An arginine on a loop of NATD1, a protein from the fly Rhagoletis, stands at the edge of a patch of hydrophobic side chains. Nearby runs a strand whose backbone is available for hydrogen bonding. This is the site facing our nanobody.

The target, possibly one domain of the full protein: MLSRFYGLAITKIHPTMRMFCVNGSTKLHVQHSLDENQFFVDVGPLRAHLDYEKEGRRMRIVHTEVPSAIEGRGLGKFLAKEALEYAAKNDLNLKVDCEFVQHYINKYEPKYIKLMSE

The starting nanobody, numbered straight along the chain: QVQLQESGGGLVQAGGSLRLSCAASGTSVSIYRTGWYRQAPGKERELVASILSNGRTRYADSVKGRFTISRDNAKNTVYLQMNSLKPEDTAVYYCAVSKLSVGDDISLDKYWGQGTQVTVSS

Here is the predicted structure of the unmutated complex.
């Protein structure tokens, strides 16, 4: 771990080596639009998103889309995790009609299967 | 691996022009924010110009109207056209590009070139 200052090299001078910089990295977060029933991450002009339908306590995850230019990096897993945590936190009855999220649950997060008891 | 190579610097008389180029690999100049910075001896590195993914540009007040940032997406290259150069523009010019990084978090990490010297004589 670097000494607590970021944005400069850790003791080693390397012309292309990027050190922690306070302004050299911008964190992105999954955002949740209640108006659009969507979880998303915007990367410049591109949006990775997960869409759902909700009526009362019922939530149906419909599909997940990651633009090809930014796919294969794991963004879909972040979207799925946030949607599932939202469903669990709000005690929603979950239906998963998205194959990606079905695979995610079965492979990484089987604890959410209990929310799908309908 | 992100790699940035600046070129086009040199010695020029005041009132002259130079065009800097930054060729990128391992990231995209069209998807991520890209910019030019400069650092004069004894001074902090400062933003000169940036271009956003949607094509919007921003300039430092000291260069507005004289410098133009542009890009060629096919060559993955960003340019800085510098006109009406002044001795105060003398600096090392650096290209910076962001790239999406996904690990425990999602972030846009900034990468720097090695710089190209611009010297403007009176």
């Amino acid at each position: 771990m670097l000494s607590r200052f970021y944005g400069l090299a850790i003791t080693k001078i390397h012309p292309t080596m990027r050190m922690f910089c306070v302004n050299g990295s911008t964190k992105l977060h999954v955002q949740h639009s209640l108006d659009e029933n969507q979880f998303f991450v915007d990367v410049g002009p591109l949006r990775a998103h997960l869409d759902y339908e909700k009526e009362g306590r019922r939530m149906r995850i419909v599909h997940t889309e990651v633009p090809s230019a930014i796919e294969g990096r794991g963004l879909g897993k972040f979207l799925a995790k946030e949607a599932l945590e939202y469903a669990a936190k709000n005690d929603l009855n979950l239906k998963v009609d998205c194959e990606f999220v079905q695979h995610y649950i079965n492979k990484y997060e089987p604890k959410y299967i209990k929310l799908m008891s309908e | 691996q992100v790699q940035l190579q600046e070129s086009g610097g040199g010695l020029v008389q005041a009132g002259g022009s130079l065009r800097l180029s930054c060729a990128a690999s391992g990231t995209s100049v069209s998807i991520y924010r890209t910019g030019w910075y400069r650092q004069a001896p004894g001074k902090e590195r400062e933003l000169v110009a940036s271009i956003l993914s949607n094509g919007r540009t921003r300039y430092a007040d000291s260069v507005k109207g004289r410098f133009t940032i542009s890009r060629d997406n096919a060559k993955n290259t960003v340019y800085l056209q510098m006109n009406s150069l002044k001795p105060e523009d003398t600096a090392v010019y650096y290209c910076a590009v962001s790239k999406l990084s996904v690990g425990d978090d999602i972030s846009l990490d900034k990468y720097w070139g090695q710089g190209t010297q611009v010297t403007v004589s009176s």

Every structure and binding effect here is a computed estimate that experiments would have to confirm.

The arginine is the target's R73, and the patch includes its V43, I70, L75 and F78. The nanobody begins by laying L100, V102 and I106 of CDR3 on that patch, while the backbone of I106, L108 and K110 pairs with the target's L28, T26 and G24. Each step modifies the best design so far, called the template, and its replacements carry forward only if the prediction improves.

The first step pairs I31V in CDR1 with L108Y in CDR3. I31 grazes the target around V43 and P45, while L108, besides its backbone bond, rests on target L28. Placed in the template, the pair shifts predicted binding unfavorably. No reliable pose emerges. A tyrosine may be too bulky beside the paired strand, though either change could be responsible.

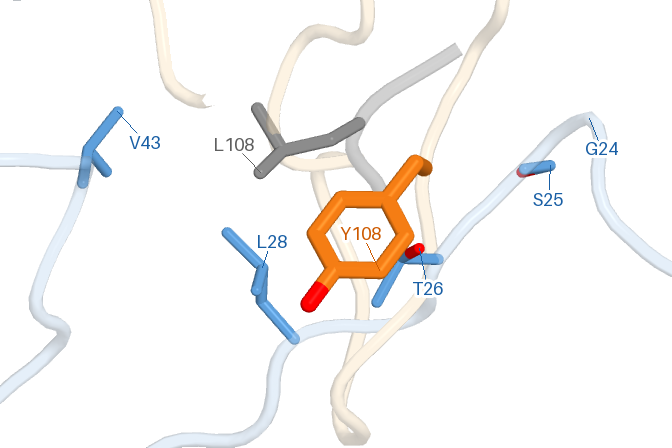
L108Y near target T26, L28 and V43, with the old side chain gray, the new one orange and target residues blue, as in every close-up. Each close-up shows one of several predicted models, with close polar atoms joined by dashes; a bond that most other predictions lack is treated as absent in the text.

Next come Y32F in CDR1 and K110E in CDR3. Y32 only brushes target R73, and K110 lies against target G24. Together they strengthen modelled binding and become the template. The nanobody repositions, with F32 settling on target V43, L46 and I70, and E110 keeping just the backbone bond to G24. CDR2 joins in: L52 and S53 engage target A69, and N54 hydrogen-bonds to target S68. Losing the hydroxyl probably lets the ring enter the hydrophobic patch, but the credit is shared with E110.

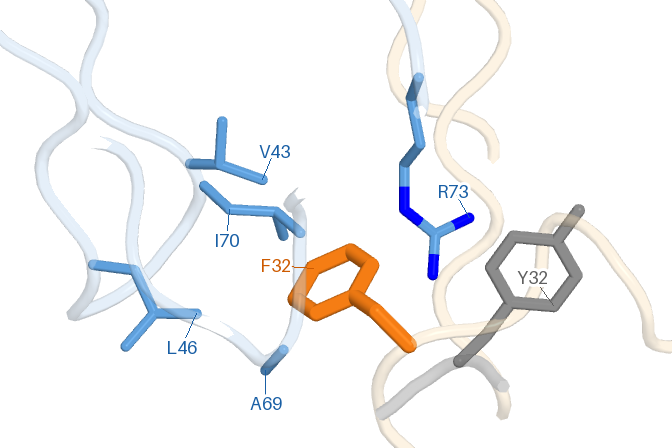
Y32F among target V43, L46, A69, I70 and R73.

L100M and E110Q both alter CDR3, where L100 sits on target V43, I70 and R73, and E110 pairs with target G24. The predicted affinity trails the template's by a wide margin, and the nanobody has no dependable placement. Flexible methionine may fill the patch less well than branched leucine, or the lost negative charge may matter.

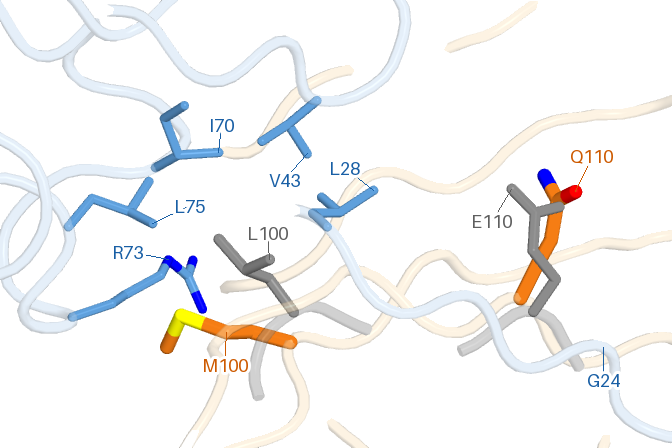
L100M and E110Q with target G24, V43, I70, R73 and L75.

V29S in CDR1 and K99R in CDR3 change residues that have no lasting contact with the target. With them in place, the nanobody is expected to bind much worse. The model finds no convincing pose, a result the contacts do not explain.

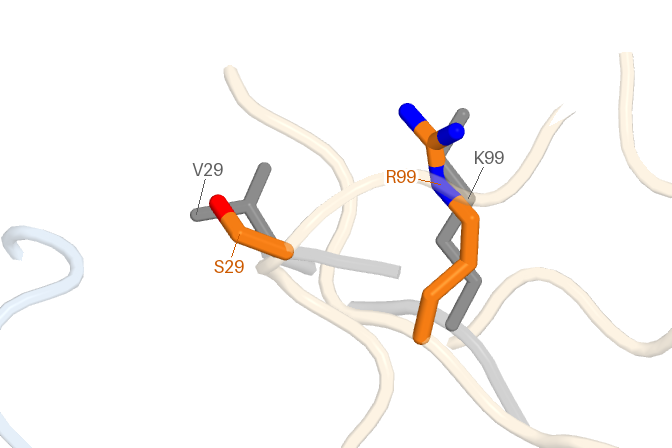
V29S and K99R, with no target residue near enough to show.

The following step combines R33P and Y111A. R33 in CDR1 skims target P45, and Y111 at the end of CDR3 leans on target N23. The computation gives far weaker binding, without a trustworthy pose. Proline removes a backbone hydrogen-bond donor right beside F32, and alanine removes the ring that met N23, so either could be costly.

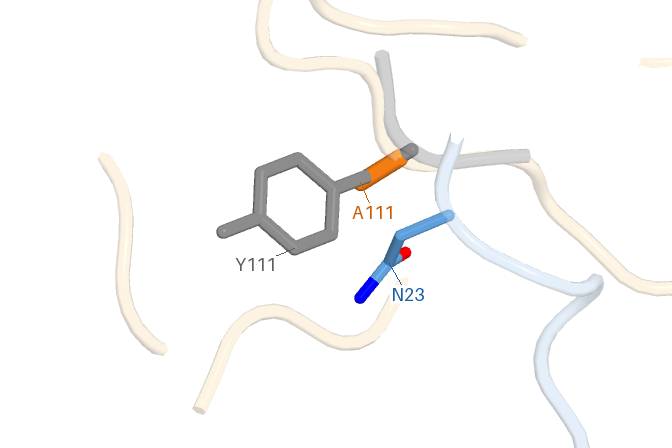
Y111A beside target N23.

V29I enlarges a CDR1 residue that stands clear of the target, while S53N changes the CDR2 serine bonded to the backbone of target A69. In the template, these shift predicted binding for the worse. Neither new residue holds a contact, and the pose moves. The nanobody's Y111 and W112 pick up target G24 and N23, but F32 leaves target V43 and I70, and L52 leaves target A69. The short serine may be what fits that loop's backbone.

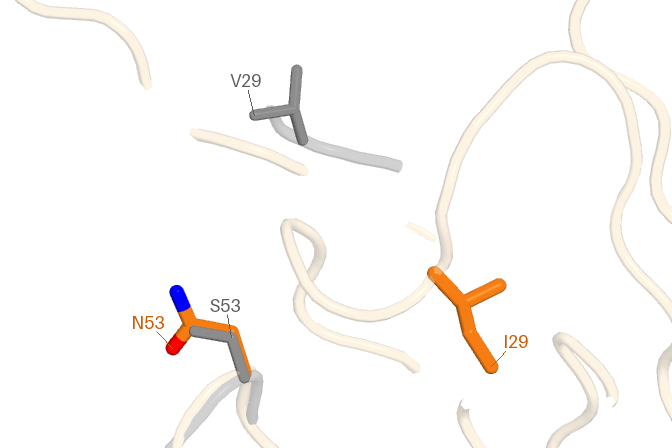
S53N and V29I, with no target residue close enough to draw.

K99R returns, now with S107Y. K99 has no regular partner on the target, and S107 in CDR3 lightly touches target S25 and T26. The pair strengthens predicted binding and is carried forward. Y107 lies against target K27, plausibly because an aromatic face suits the long hydrocarbon stem of lysine. R99 still contacts nothing consistently. The gain comes even though V102 lets go of target G74 and L75, and I106 of target V41.

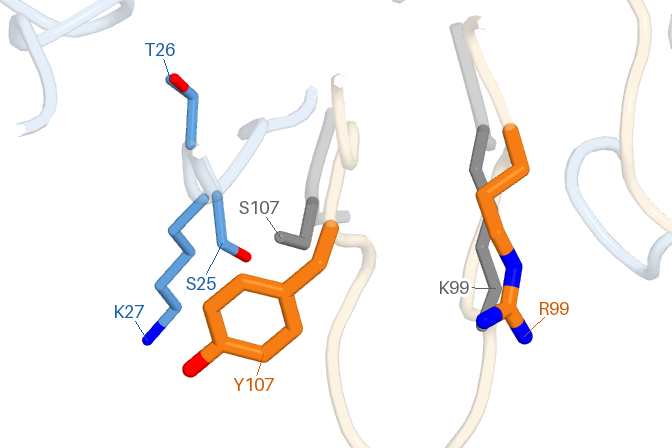
S107Y and K99R, with target S25, T26 and K27.

D104M and I106V act on the middle of CDR3. D104 grazes target F78, whereas I106 nestles among target L28, L75 and F78. The computed affinity falls far short of the template's. M104 finds no partner, and V106 keeps the backbone bond and F78 but no longer packs against L28 or L75. As the pose shifts, S30, F32 and V102 lose their holds on target R73, L46 and F78, respectively. Valine is probably too short here.

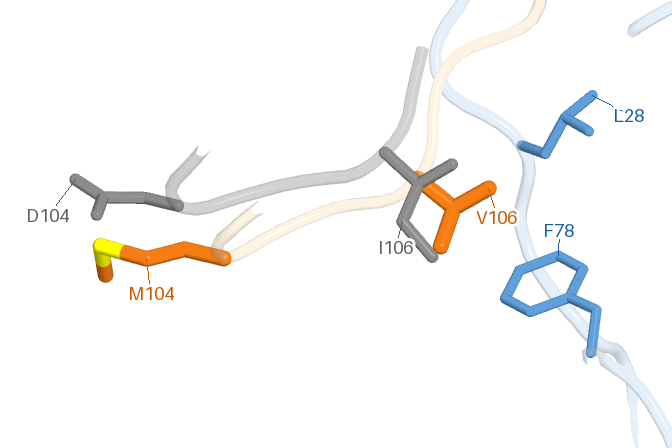
I106V and D104M, with target L28 and F78.

D109N and E110K replace neighboring acids in CDR3, which hydrogen-bond to target S25 and the backbone of target G24, respectively. With these in place, the model suggests much poorer binding and cannot place the nanobody with confidence. The stretch turns from negative to positive, which may be unwelcome near target K27, although neither acid forms a salt bridge with it.

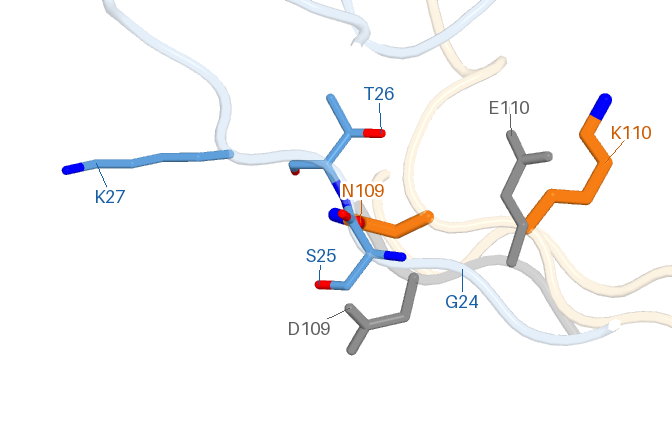
D109N and E110K along target G24, S25, T26 and K27.

Another CDR3 step joins G103D to D109M. G103 just reaches target F78, and D109 bonds to target S25. Computed binding is far weaker, with no settled pose. Methionine is a poor substitute for a polar hydrogen-bond partner, and the loop may need glycine's flexibility to turn.

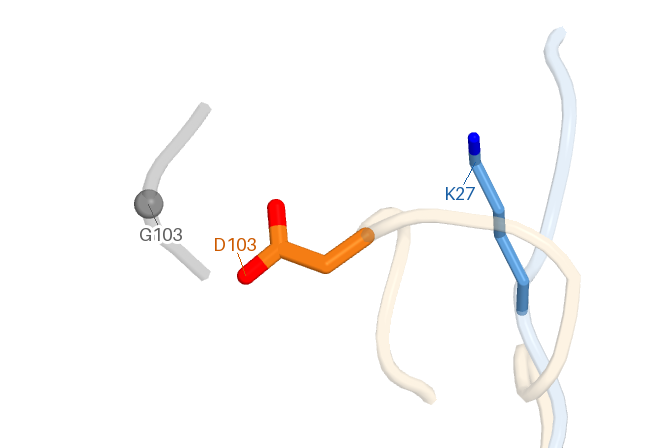
G103D near target K27.

F32Q is tried with L108Y. F32 covers target V43, L46 and I70, and L108 rests on target L28. Introduced into the template, they move predicted binding sharply in the unfavorable direction, leaving no credible pose. Glutamine would put a polar amide on a hydrophobic surface, and tyrosine again may crowd the strand.

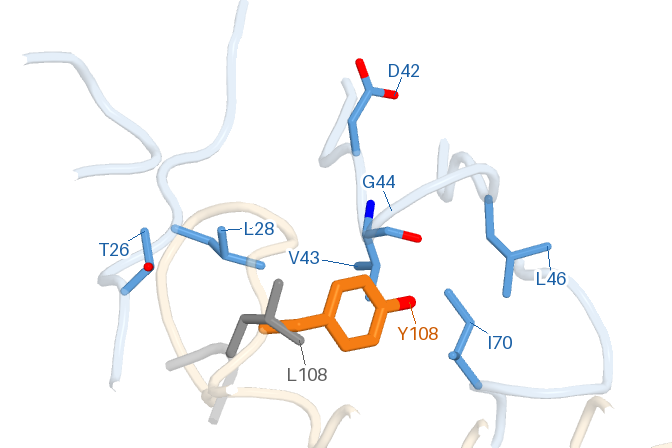
L108Y with target T26, L28, V43, L46 and I70.

I31V and G103E change two peripheral residues, which brush target R73 and F78, respectively. They greatly weaken modelled binding, and the pose is uncertain. Such light contacts explain little, but both acids tried in place of G103 accompany large losses, consistent with a turn that needs glycine.

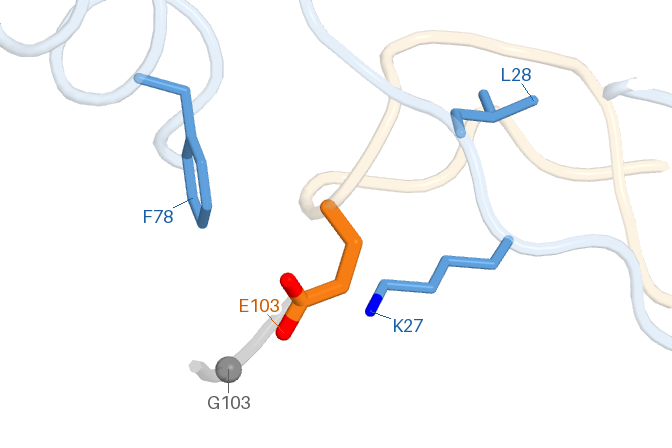
G103E near target K27, L28 and F78.

R33Y now accompanies D109N. R33 skims target G44 and P45, while D109 bonds to target S25. The predicted affinity trails that of the template. Y33 does stack on P45, and N109 keeps the bond to S25. In the shifted pose, L52 gains target L46 and I106 gains target V41, but V29 and S30 lose their backbone bonds to target R73, and N54 comes off target A69. The new packing apparently fails to repay those losses or the missing charge at 109.

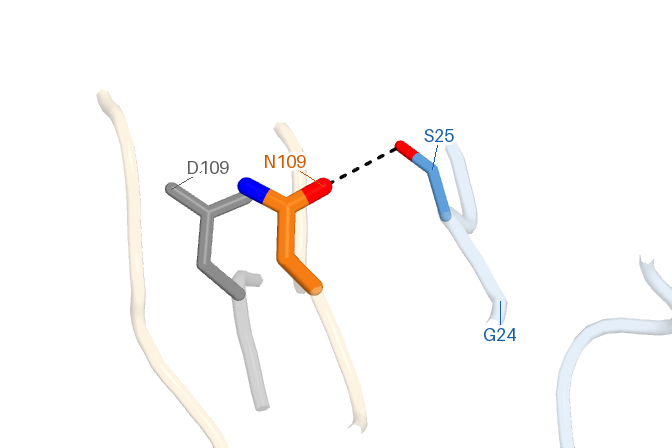
D109N beside target G24 and S25.

I106R and L108N change the CDR3 residues that flank target L28, with I106 also reaching target L75 and F78. With both installed, the nanobody is expected to bind far worse, and no firm pose results. The backbone could in principle still pair, so the likely trouble is charged and polar side chains on a hydrophobic surface.

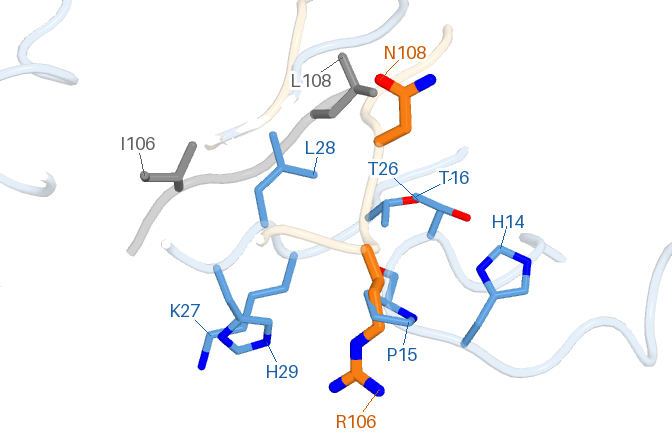
I106R and L108N with target T26, K27, L28 and H29.

V29S reappears alongside S101R. In this template the backbone of V29 bonds to target R73, and S101 in CDR3 has no stable contact. The computation gives tighter binding, so this becomes the template. S29 only grazes R73, but R101 hydrogen-bonds to target S25, and I106 regains target V41. Arginine's reach may be the advantage. V29S and K99R, predicted to do so badly together earlier, now coexist, which shows how much a replacement depends on its context.

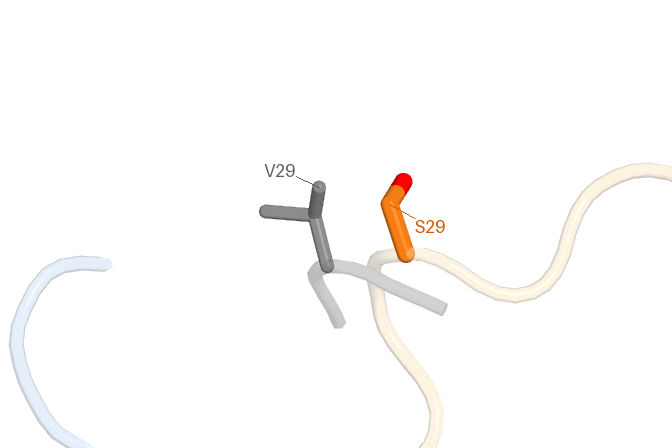
V29S, with no target residue close enough to appear.

F32Y restores the original tyrosine, and L108F adds a ring in CDR3. F32 lies on target V43, L46 and I70, and L108 on target L28. Placed in the template, they shift predicted binding strongly for the worse, with no reliable pose. The hydroxyl at 32 may be hard to bury, and phenylalanine at 108 may share tyrosine's problem of bulk.

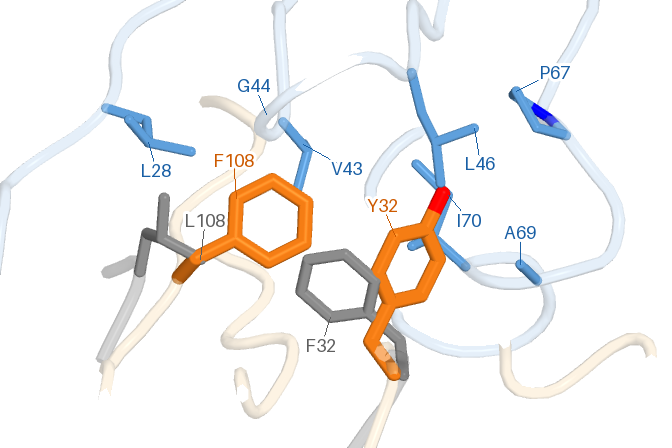
F32Y and L108F among target L28, V43, L46, A69 and I70.

F32L is paired with D105N. F32 spans the same hydrophobic patch, while D105 in CDR3 forms a salt bridge with target K27. The combination weakens computed binding. L32 reaches only I70, and N105 still lies against K27 but offers a neutral hydrogen bond. Each seems a lesser version of the interaction it replaces.

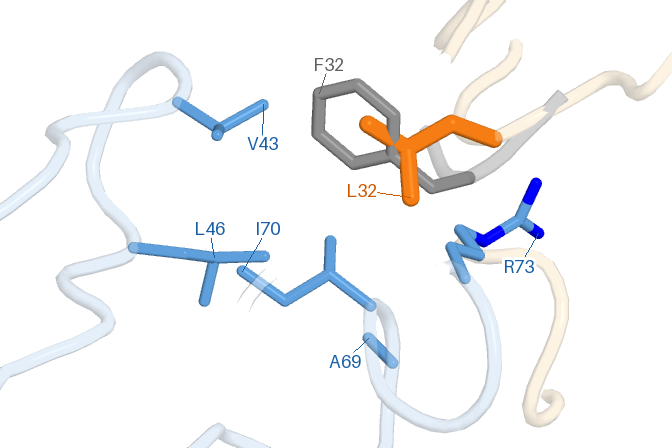
F32L with target V43, L46, A69, I70 and R73.

I106L and L108R revisit the CDR3 pair around target L28, where I106 also touches target V41, L75 and F78. The modelled affinity lies far below the template's, and the pose is unresolved. Arginine brings charge to a hydrophobic spot, and leucine branches differently from isoleucine, but their effects cannot be separated.

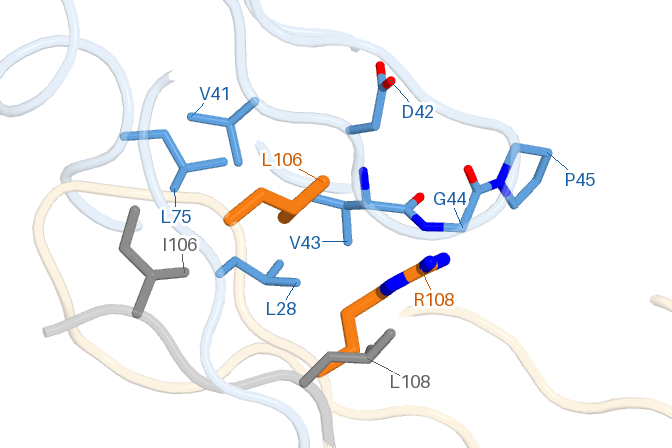
I106L and L108R with target L28, V41, V43 and L75.

The best design overall is the template formed by V29S and S101R, which also carries Y32F, K110E, K99R and S107Y. It is predicted to bind far better than the starting nanobody, with moderate confidence in the interface.

Its sequence: QVQLQESGGGLVQAGGSLRLSCAASGTSSSIFRTGWYRQAPGKERELVASILSNGRTRYADSVKGRFTISRDNAKNTVYLQMNSLKPEDTAVYYCAVSRLRVGDDIYLDEYWGQGTQVTVSS

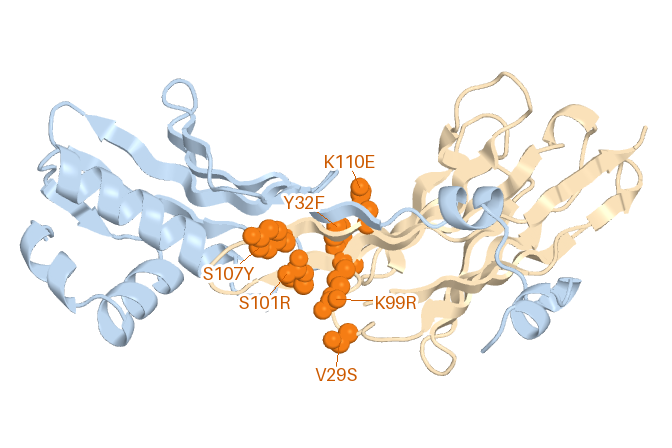
The final complex, with the target pale blue, the nanobody pale orange and side chains that differ from the start as orange spheres.

What the predictions favor against this target is a CDR3 that pairs its backbone with G24, T26 and L28 while well-fitted hydrophobic side chains cover the adjoining patch. On the nanobody, that means phenylalanine at 32 for target V43, L46 and I70, leucine at 100 and valine at 102 near target R73, and isoleucine at 106 and leucine at 108 around target L28.

At the polar rim, the predictions favor D105 and Y107 against target K27, R101 and D109 bonded to target S25, and glutamate at 110. On the other side, S53 and N54 hold the target's S68 and A69, and the backbone of S30 meets target R73.

The changes to avoid, by these models, are polar or smaller side chains at 32 and 106, aromatic or polar ones at 108, acids in place of G103, and removal of the negative charges at 105, 109 and 110. Every replacement was tested with a partner, so these preferences are inferences from pairs.